# Mutating a nanobody against a Xanthocytophaga response regulator

The target was a response regulator from Xanthocytophaga, possibly a single domain of the full protein. The binder was a 115-residue nanobody (VHH).

Target sequence: MSSENPFFILVAEDDPDDQDILQILLDTHFPQWHYHIVNNGQLLIDYLSNKTPQPFPVSLVLIDINMPVKDGIETLKSLRTMIEYKYLPVVAFSTSGNKWMEDTFMKAGGNAYLQKPDKLEQMVYVLSQLPELIKKTGNK

Starting nanobody: EVQLVESGGGLVQTGDSLRLSCAASGSLSSIRSWAWFRQAPGKQRELVARVFSRGYLIYADFAKVRFTISRDTAKQTVYLQMSSLRPEDTAVYYCAVDDEYGFYWGQGTQVTVSS

Predicted structure:
């Protein structure tokens, strides 16, 4: 029987209000999950390069693509050149449903592209689906 | 570089109170929050309470009435005041801090509540 690591989400999000909302929702509705939020793609890369040791491995990266879109896609491309993170699930979170951005993200090696809902109830639902997204995308 | 050391755990009886302390050593940049988590045998680690640097407080449902998180920023210390303890509160309690660079965990302190 393998030991269970907690579901651990590493988030790149530069808007402090969106950071606070996400932390509150995760704490309130998913208290057994772990998360860490960094302000940009470079800090996300720095975290994964073991600059800050953590007791649990990261399960999934969630990138708010509404940080400058180029930064999110460039971060994903960087992750995919690193052998340790070639298979780490990376999910985009966006306020827009732009098909071009979605296609570009997925082509760069992203695992899913999700639209941020306007309502907090819907946000909780979207977050609750993240473990299942790993199962579906991990088959590739 | 950053070290968190919990203290104040122990064996207590149902109905007792206990105060946990967690002191941080090292430099923390742009602290976002201080938190307490707990892990009972055979269960996953779960949030007990969090205090954000911007002042917000979050408590798990089981903790809302009986537990109080507080901090002393000058001492880089966070506290968890637990009252009306019950056997189901038996767990290892972990302190956690996050800043712009990382999420740091203490080694944990055991709290055991006998009936």
């Amino acid at each position: 029987m393998s030991s269970e690591n907690p579901f651990f989400i590493l988030v790149a999000e530069d808007d402090p209000d969106d950071q606070d909302i996400l932390q509150i929702l995760l704490d309130t509705h998913f208290p057994q999950w772990h998360y860490h939020i960094v302000n940009n793609g470079q800090l996300l890369i720095d975290y994964l390069s073991n600059k800050t040791p953590q007791p649990f491995p990261v399960s999934l990266v969630l990138i708010d693509i509404n940080m400058p879109v180029k930064d999110g896609i460039e971060t994903l491309k960087s992750l995919r050149t690193m052998i340790e993170y070639k298979y780490l699930p990376v999910v985009a979170f966006s306020t827009s449903g732009n098909k071009w951005m979605e296609d570009t993200f997925m082509k760069a090696g992203g695992n899913a592209y999700l639209q941020k809902p306007d309502k907090l109830e819907q946000m909780v639902y979207v977050l609750s689906q993240l473990p299942e997204l790993i199962k579906k995308t991990g088959n590739k | 570089e950053v070290q968190l050391v919990e203290s104040g755990g122990g064996l207590v009886q149902t109905g007792d109170s206990l105060r946990l302390s967690c002191a941080a050593s090292g430099s923390l940049s742009s602290i976002r929050s201080w938190a307490w988590f707990r892990q009972a045998p055979g269960k996953q680690r779960e949030l007990v309470a969090r205090v954000f640097s911007r002042g917000y407080l979050i408590y798990a449902d089981f903790a809302k009435v009986r537990f109080t998180i507080s901090r002393d920023t000058a001492k880089q210390t966070v506290y968890l005041q637990m009252s009306s303890l019950r056997p189901e509160d038996t767990a290892v309690y972990y302190c956690a801090v996050d800043d712009e660079y990382g999420f740091y965990w203490g080694q944990g302190t055991q709290v055991t509540v006998s009936s």

The site ran from a target helix bearing Asp20, Gln23, Ile24 and Asp27, across the strand around His36, to Leu43, Tyr47 and nearby loops. Numbering is sequential along each chain and follows no antibody scheme.

All structures and binding effects here are computed predictions, not measurements. Each mutant was built from, and compared with, the best design at the time, called the parent.

## 1. D98L + F103G

The predicted effect of D98L + F103G on binding was strongly unfavorable. In CDR3, Phe103 had rested against the target's His36, while Asp98 only grazed Gln23 and His36. The mutant had no reliable docked structure. Stripping away the ring plausibly cost packing, but the two mutations could not be separated.

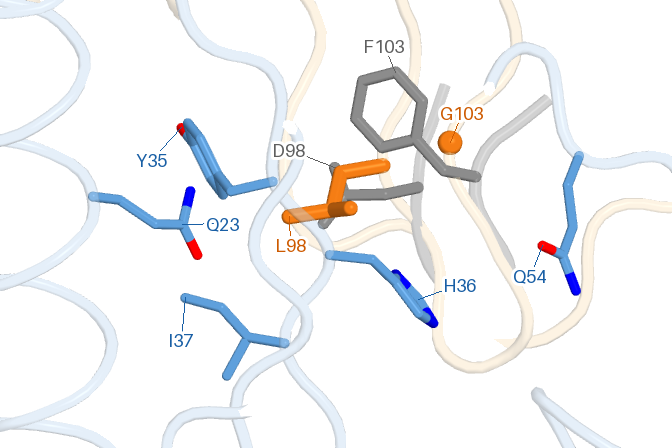
D98L + F103G near the target's Gln23, His36 and Gln54, with old side chains gray, new ones orange and target residues blue. Each close-up shows one of several predicted models, with close polar atoms joined by dashes; the text counts only contacts that most of the models share.

## 2. R50Q

Against the parent, R50Q was predicted to bind much more weakly. Arg50 in CDR2 had lain against the target's Asp27, formed a salt bridge with it and hydrogen-bonded to Tyr35. With glutamine, the model found no convincing placement. An amide can still hydrogen-bond, so the missing ingredient was probably arginine's charge or reach.

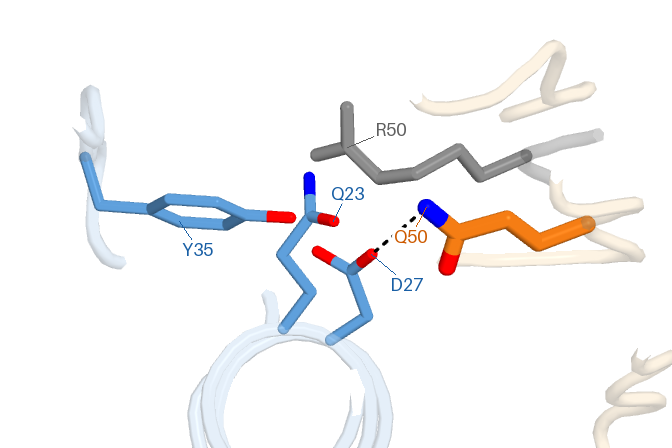
R50Q beside the target's Gln23, Asp27 and Tyr35.

## 3. R32Y + F103R

R32Y + F103R yielded a binder expected to grip far less firmly than the parent. Arg32 in CDR1 had hydrogen-bonded to the target's Gln19, and Phe103 had covered His36. The mutations put a rigid ring at a polar contact and a charge at a packing contact. Either could explain why no dependable complex emerged.

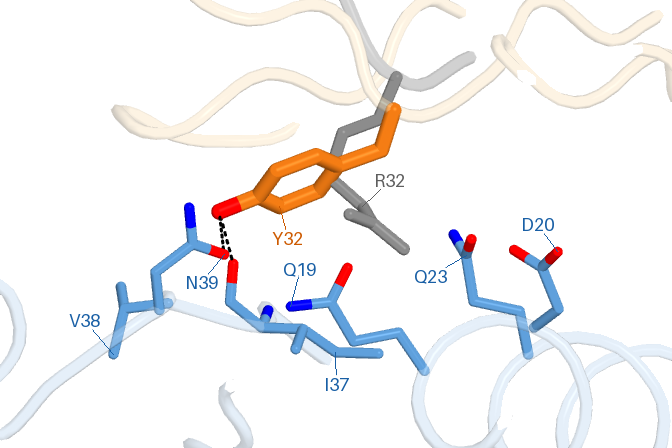
R32Y with the target's Gln19, Gln23, Ile37 and Asn39.

## 4. R50L

With R50L, the modelled interaction was badly undermined, and the binder's position became uncertain. Leucine could supply neither Arg50's salt bridge to the target's Asp27 nor its hydrogen bond to Tyr35. With both a polar and a greasy neutral replacement faring poorly, the case for a long cation grew.

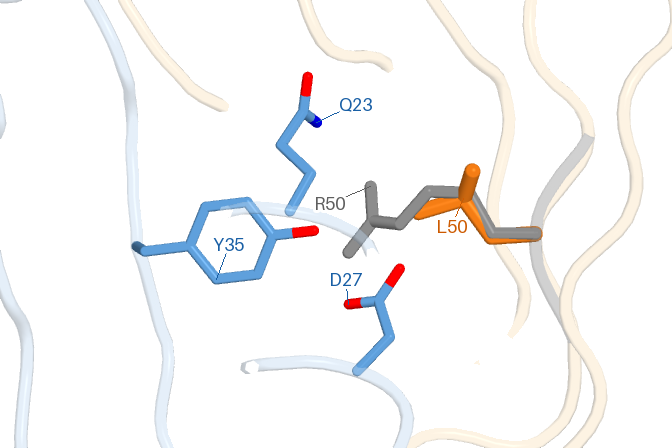
R50L, laid onto the parent's pose, near the target's Gln23, Asp27 and Tyr35.

## 5. S33G + Y101F

The computed effect of S33G + Y101F was unfavorable. Ser33 had only brushed the target's Gln23, while Tyr101 had leaned on Leu43 and made a backbone hydrogen bond with Thr52. Phenylalanine keeps both ring and backbone, so those contacts did not explain the loss. Glycine may have loosened CDR1, but there was no trustworthy pose to check.

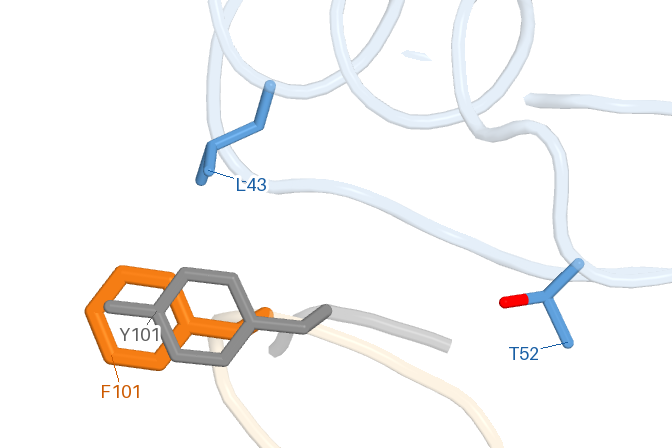
Y101F near the target's Leu43 and Thr52.

## 6. R54H

R54H and the parent were about equivalent in predicted binding. Arg54's salt bridges to the target's Asp17 and Asp20 gave way to a histidine hydrogen bond with Asp20. The binder's Phe37 picked up the target's His34, while its Tyr56 left Asp20. Unlike the charge at position 50, this one looked dispensable, and the parent was kept.

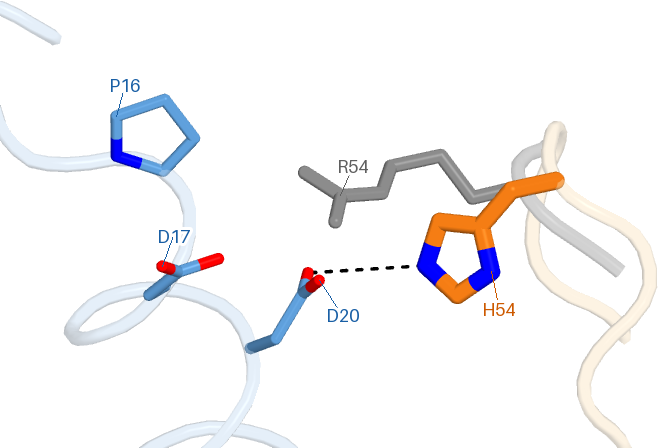
R54H near the target's Pro16, Asp17 and Asp20.

## 7. I58L

I58L gave a binder expected to hold on about as firmly as the parent. The side chain shifted its packing along the target helix from Ile24 to Asp27, and the binder's Phe52 and Arg54 gained contact with Asp20 and Pro16, respectively. Similar-sized aliphatic residues seemed interchangeable here, and Ile58 stayed.

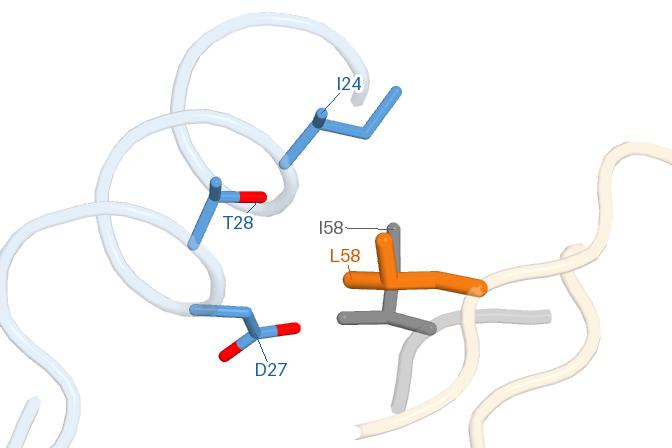
I58L against the target's Ile24, Asp27 and Thr28.

## 8. F103L

F103L greatly reinforced the predicted interaction. Leucine kept the packing on the target's His36 and added a backbone hydrogen bond to Gln54. In the binder's framework, Phe37 now met the target's His34 and Gln44 met Pro6. A smaller hydrophobic side chain may have let the whole face seat more closely. This mutant became the parent.

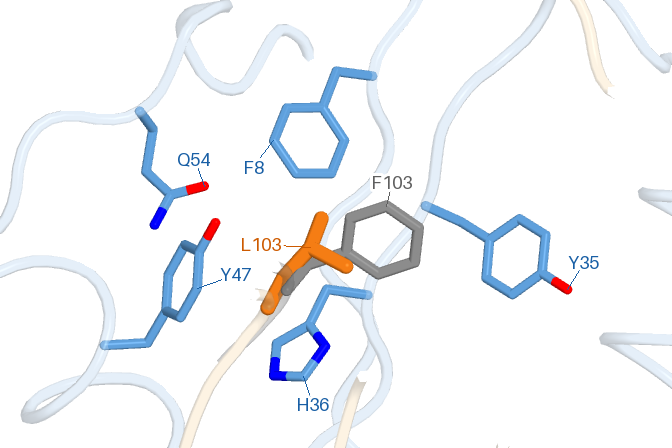
F103L among the target's Phe8, His36, Tyr47 and Gln54.

## 9. R32D + D99P

R32D + D99P was predicted to be highly unfavorable for binding. In this parent, Arg32 lay along the target's Gln23 and hydrogen-bonded to Asn39 and the Ile37 backbone, while Asp99 scarcely reached His36 and Ile37. The mutant could not be placed reliably. Aspartate lacks arginine's length and donor groups, and proline may have distorted CDR3, so either could have been responsible.

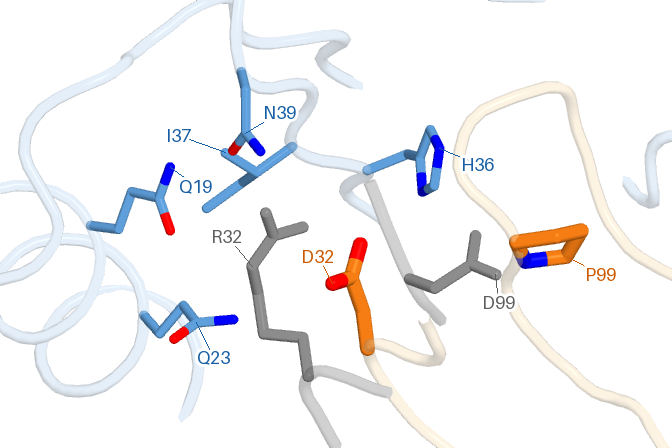
R32D + D99P near the target's Gln23, His36, Ile37 and Asn39.

## 10. R54Y + E100Q

Compared with the parent, R54Y + E100Q bound more strongly in the model. Tyr54 gave up the salt bridges but still lay against the target's Asp20. Gln100 kept glutamate's hydrogen bond to Asn39 and added packing on Asn39 and Leu43, although the binder's Gln44 lost Pro6. A neutral amide may sit more comfortably than a carboxylate beside a leucine. Neither mutation was tested alone, and both were carried forward.

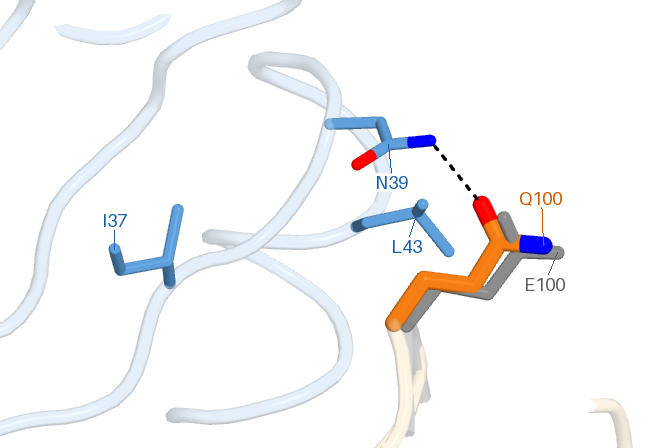
E100Q beside the target's Ile37, Asn39 and Leu43.

## 11. Y56R + G102M

Y56R + G102M produced a binder predicted to grip more firmly than the parent. Arg56 rested on the target's Ile24, as tyrosine had. Gly102 had offered a backbone hydrogen bond to His36; Met102 instead reached Tyr47 and Asn50, and the binder's Tyr101 took over the bond to His36. Filling unused space with a flexible side chain was an appealing explanation, but the credit belonged to the pair, which formed the new parent.

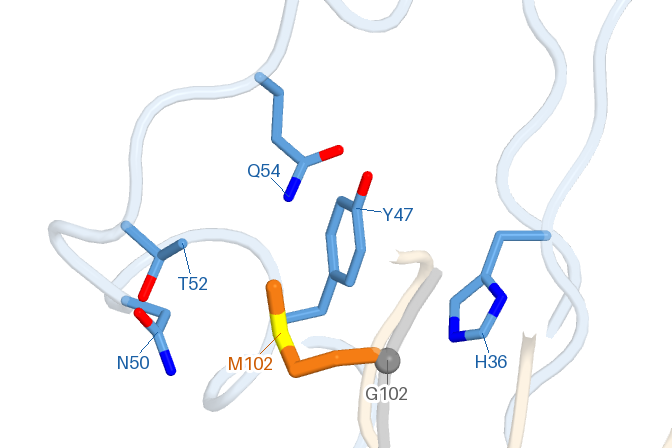
G102M near the target's His36, Tyr47 and Asn50.

## 12. R50H + M102L

R50H + M102L severely weakened the modelled interaction, leaving no credible bound arrangement. Histidine, short and mostly neutral, was a poor stand-in for Arg50 at the target's Asp27 and Tyr35. Branched leucine might also have fitted Tyr47 and Asn50 less well than methionine. Given the earlier results, losing Arg50 could have been enough, so Leu102 could not be judged.

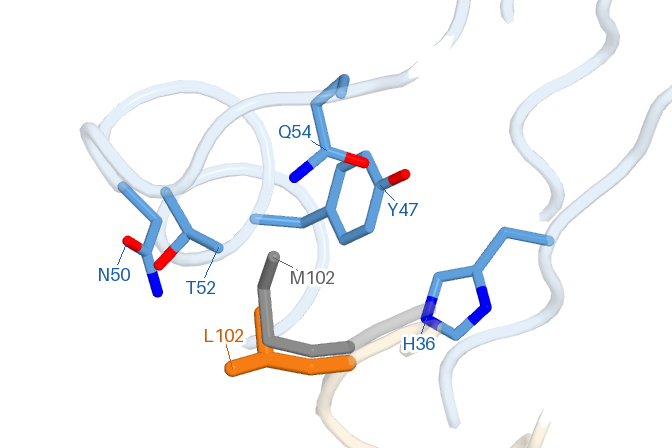
M102L near the target's His36, Tyr47 and Asn50.

## 13. F52L + I58W

The expected effect of F52L + I58W on binding was sharply negative. Phe52 had covered the target's Gln23, whereas leucine made no consistent contact. Trp58 kept Asp27 but traded Ile24 for packing and a hydrogen bond at Thr28. The binder's Arg45 also lost its backbone hydrogen bond to the target's His34. Shrinking one side chain and enlarging another may have tilted the binder on the helix.

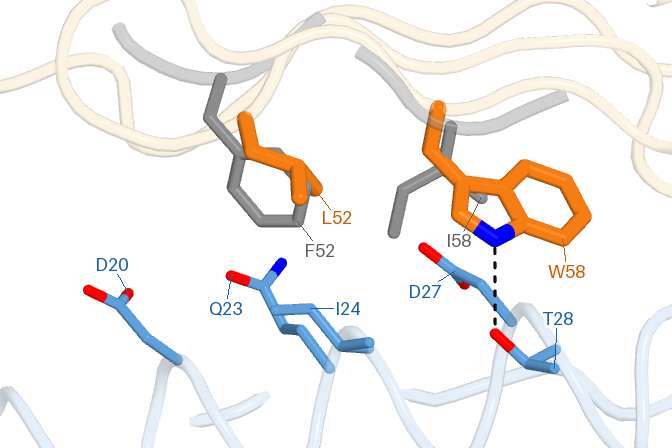
F52L + I58W along the target's Gln23, Ile24, Asp27 and Thr28.

## 14. Y54N + D99H

Relative to the parent, Y54N + D99H came out weaker in predicted binding. Tyr54 had packed and hydrogen-bonded against the target's Asp20. Asparagine, perhaps too short, made no lasting contact, and neither did His99, which replaced an already marginal aspartate. The binder's Arg32 and Gln100 lost their hydrogen bonds to the target's Asn39, and Arg50 lost its packing on Asp27. New contacts from the binder's Tyr101 and Arg45 apparently did not compensate.

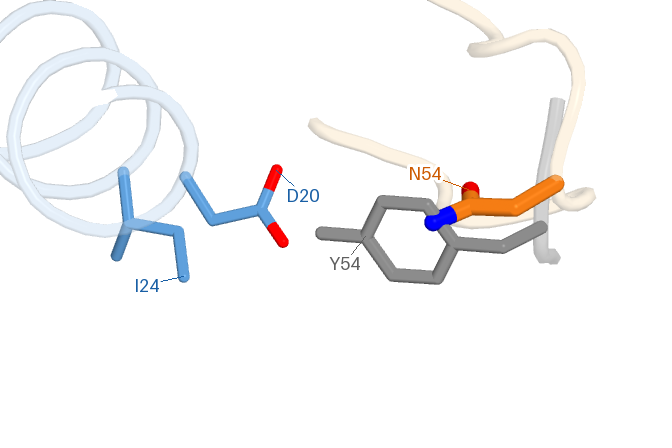
Y54N near the target's Asp20 and Ile24.

## 15. Y101L

Y101L gave a binder computed to grip about as firmly as the parent. Leucine preserved both the backbone hydrogen bond to the target's His36 and the packing on Leu43, though the binder's Gln100 stopped packing on Asn39. In this background, the position seemed to need neither a ring nor a hydroxyl. Tyr101 was retained.

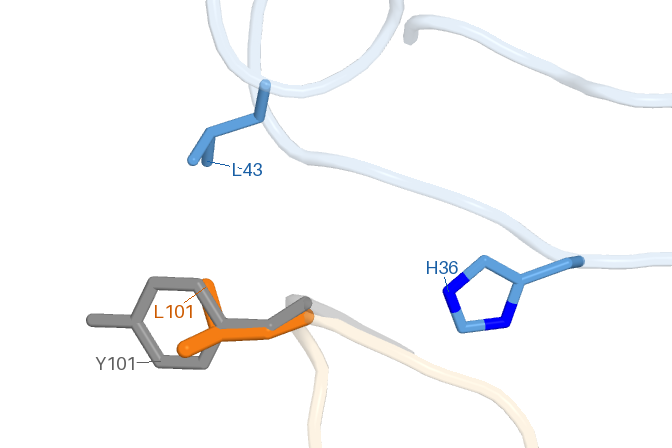
Y101L beside the target's His36 and Leu43.

## 16. S33L + D98G

With S33L + D98G, the predicted interaction suffered heavily. Ser33 and Asp98 had only skimmed the target, Leu33 found no stable contact, and Gly98 merely grazed the target's His36. The losses lay elsewhere: the binder's Leu47 lost its backbone hydrogen bond to the target's Pro31, and both Leu47 and Arg50 stopped packing on Asp27. Arg45 and Arg50 did gain packing on the target's Pro55 and Tyr35, respectively. One or both mutated positions may have been supporting the binder's loop shapes.

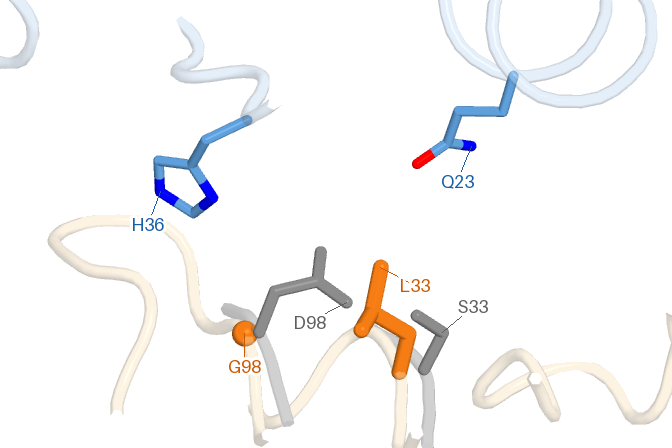
S33L + D98G near the target's Gln23 and His36.

## 17. R32Y + F52W

The modelled effect of R32Y + F52W was very unfavorable. Both new rings packed against and hydrogen-bonded to the target's Gln23, but Arg32's bonds to Ile37 and Asn39 were gone. The binder's Arg50, Tyr54 and Gln100 also lost packing, despite new contacts from its Asp98 and Met102. Crowding bulky rings around Gln23 may have pushed the neighboring residues out of place.

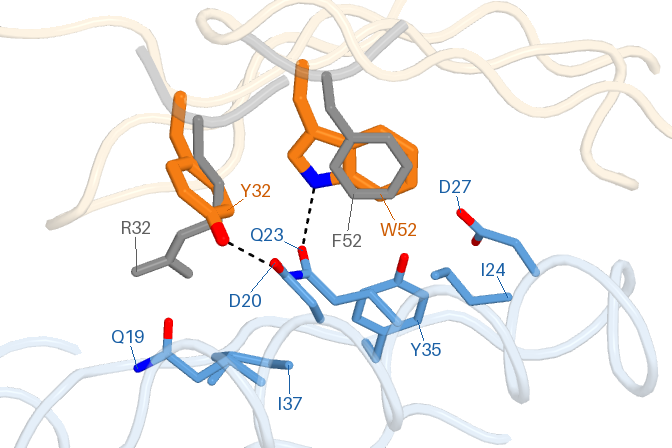
R32Y + F52W near the target's Gln19, Gln23, Asp27 and Ile37.

## 18. L103S

Set against the parent, L103S was predicted to be far weaker and had no well-defined docking position. Leu103 had packed on the target's His36 and made a backbone hydrogen bond to Gln54. Serine has the same backbone groups, which pointed to lost hydrophobic bulk as the cause. Of the residues tried here, leucine seemed the best fit, with phenylalanine workable but perhaps too large.

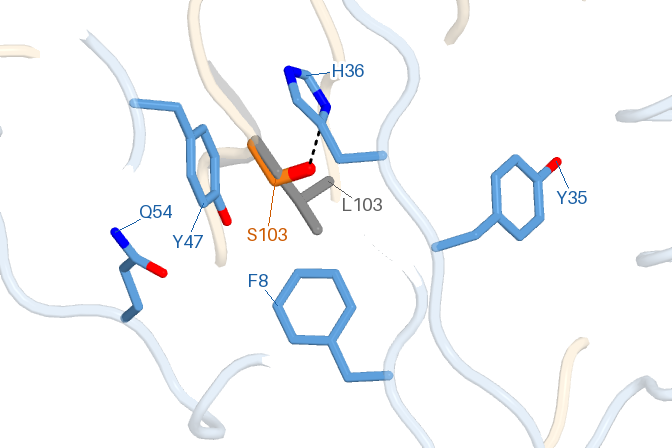
L103S among the target's Phe8, His36, Tyr47 and Gln54.

## The resulting design

The best design overall was mutant 11, carrying R54Y + Y56R + E100Q + G102M + F103L. It was predicted to bind far better than the starting nanobody, and its interface was modelled with confidence.

Final sequence: EVQLVESGGGLVQTGDSLRLSCAASGSLSSIRSWAWFRQAPGKQRELVARVFSYGRLIYADFAKVRFTISRDTAKQTVYLQMSSLRPEDTAVYYCAVDDQYMLYWGQGTQVTVSS

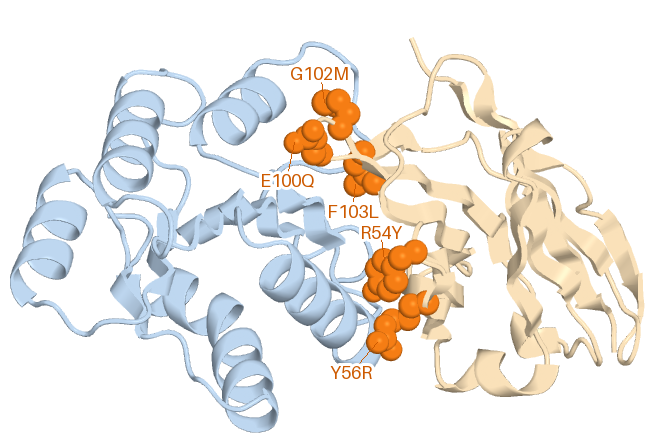
The final complex, with the target pale blue, the binder pale orange and side chains that differ from the start shown as orange spheres.

## What the target wanted from a binder

The predictions most clearly favored a long cation, Arg50, facing the target's Asp27 and Tyr35, and a medium hydrophobic residue, Leu103, against its His36. Single mutations supported both.

Evidence from paired mutations favored Arg32 reaching the target's Ile37 and Asn39, Phe52 over Gln23, neutral Gln100 at Asn39 and Leu43, and Met102 toward Tyr47 and Asn50. Tyr54 at the target's Asp20 and Arg56 on its Ile24 also arrived in favorable pairs, though position 54 did not need a charge. Binder position 58 accepted isoleucine or leucine, and position 101 tyrosine or leucine. The framework contributed too, with Arg45 and Leu47 making backbone hydrogen bonds to the target's His34 and Pro31, although neither was mutated.

The models argued against replacing Arg50 or putting a small or polar residue at 103 and, less directly, against replacing Arg32 or adding tryptophan at 52 or 58. They also suggested caution at the binder's Ser33, Asp98 and Asp99: these made little contact with the target, yet every pair that altered one was predicted to bind worse.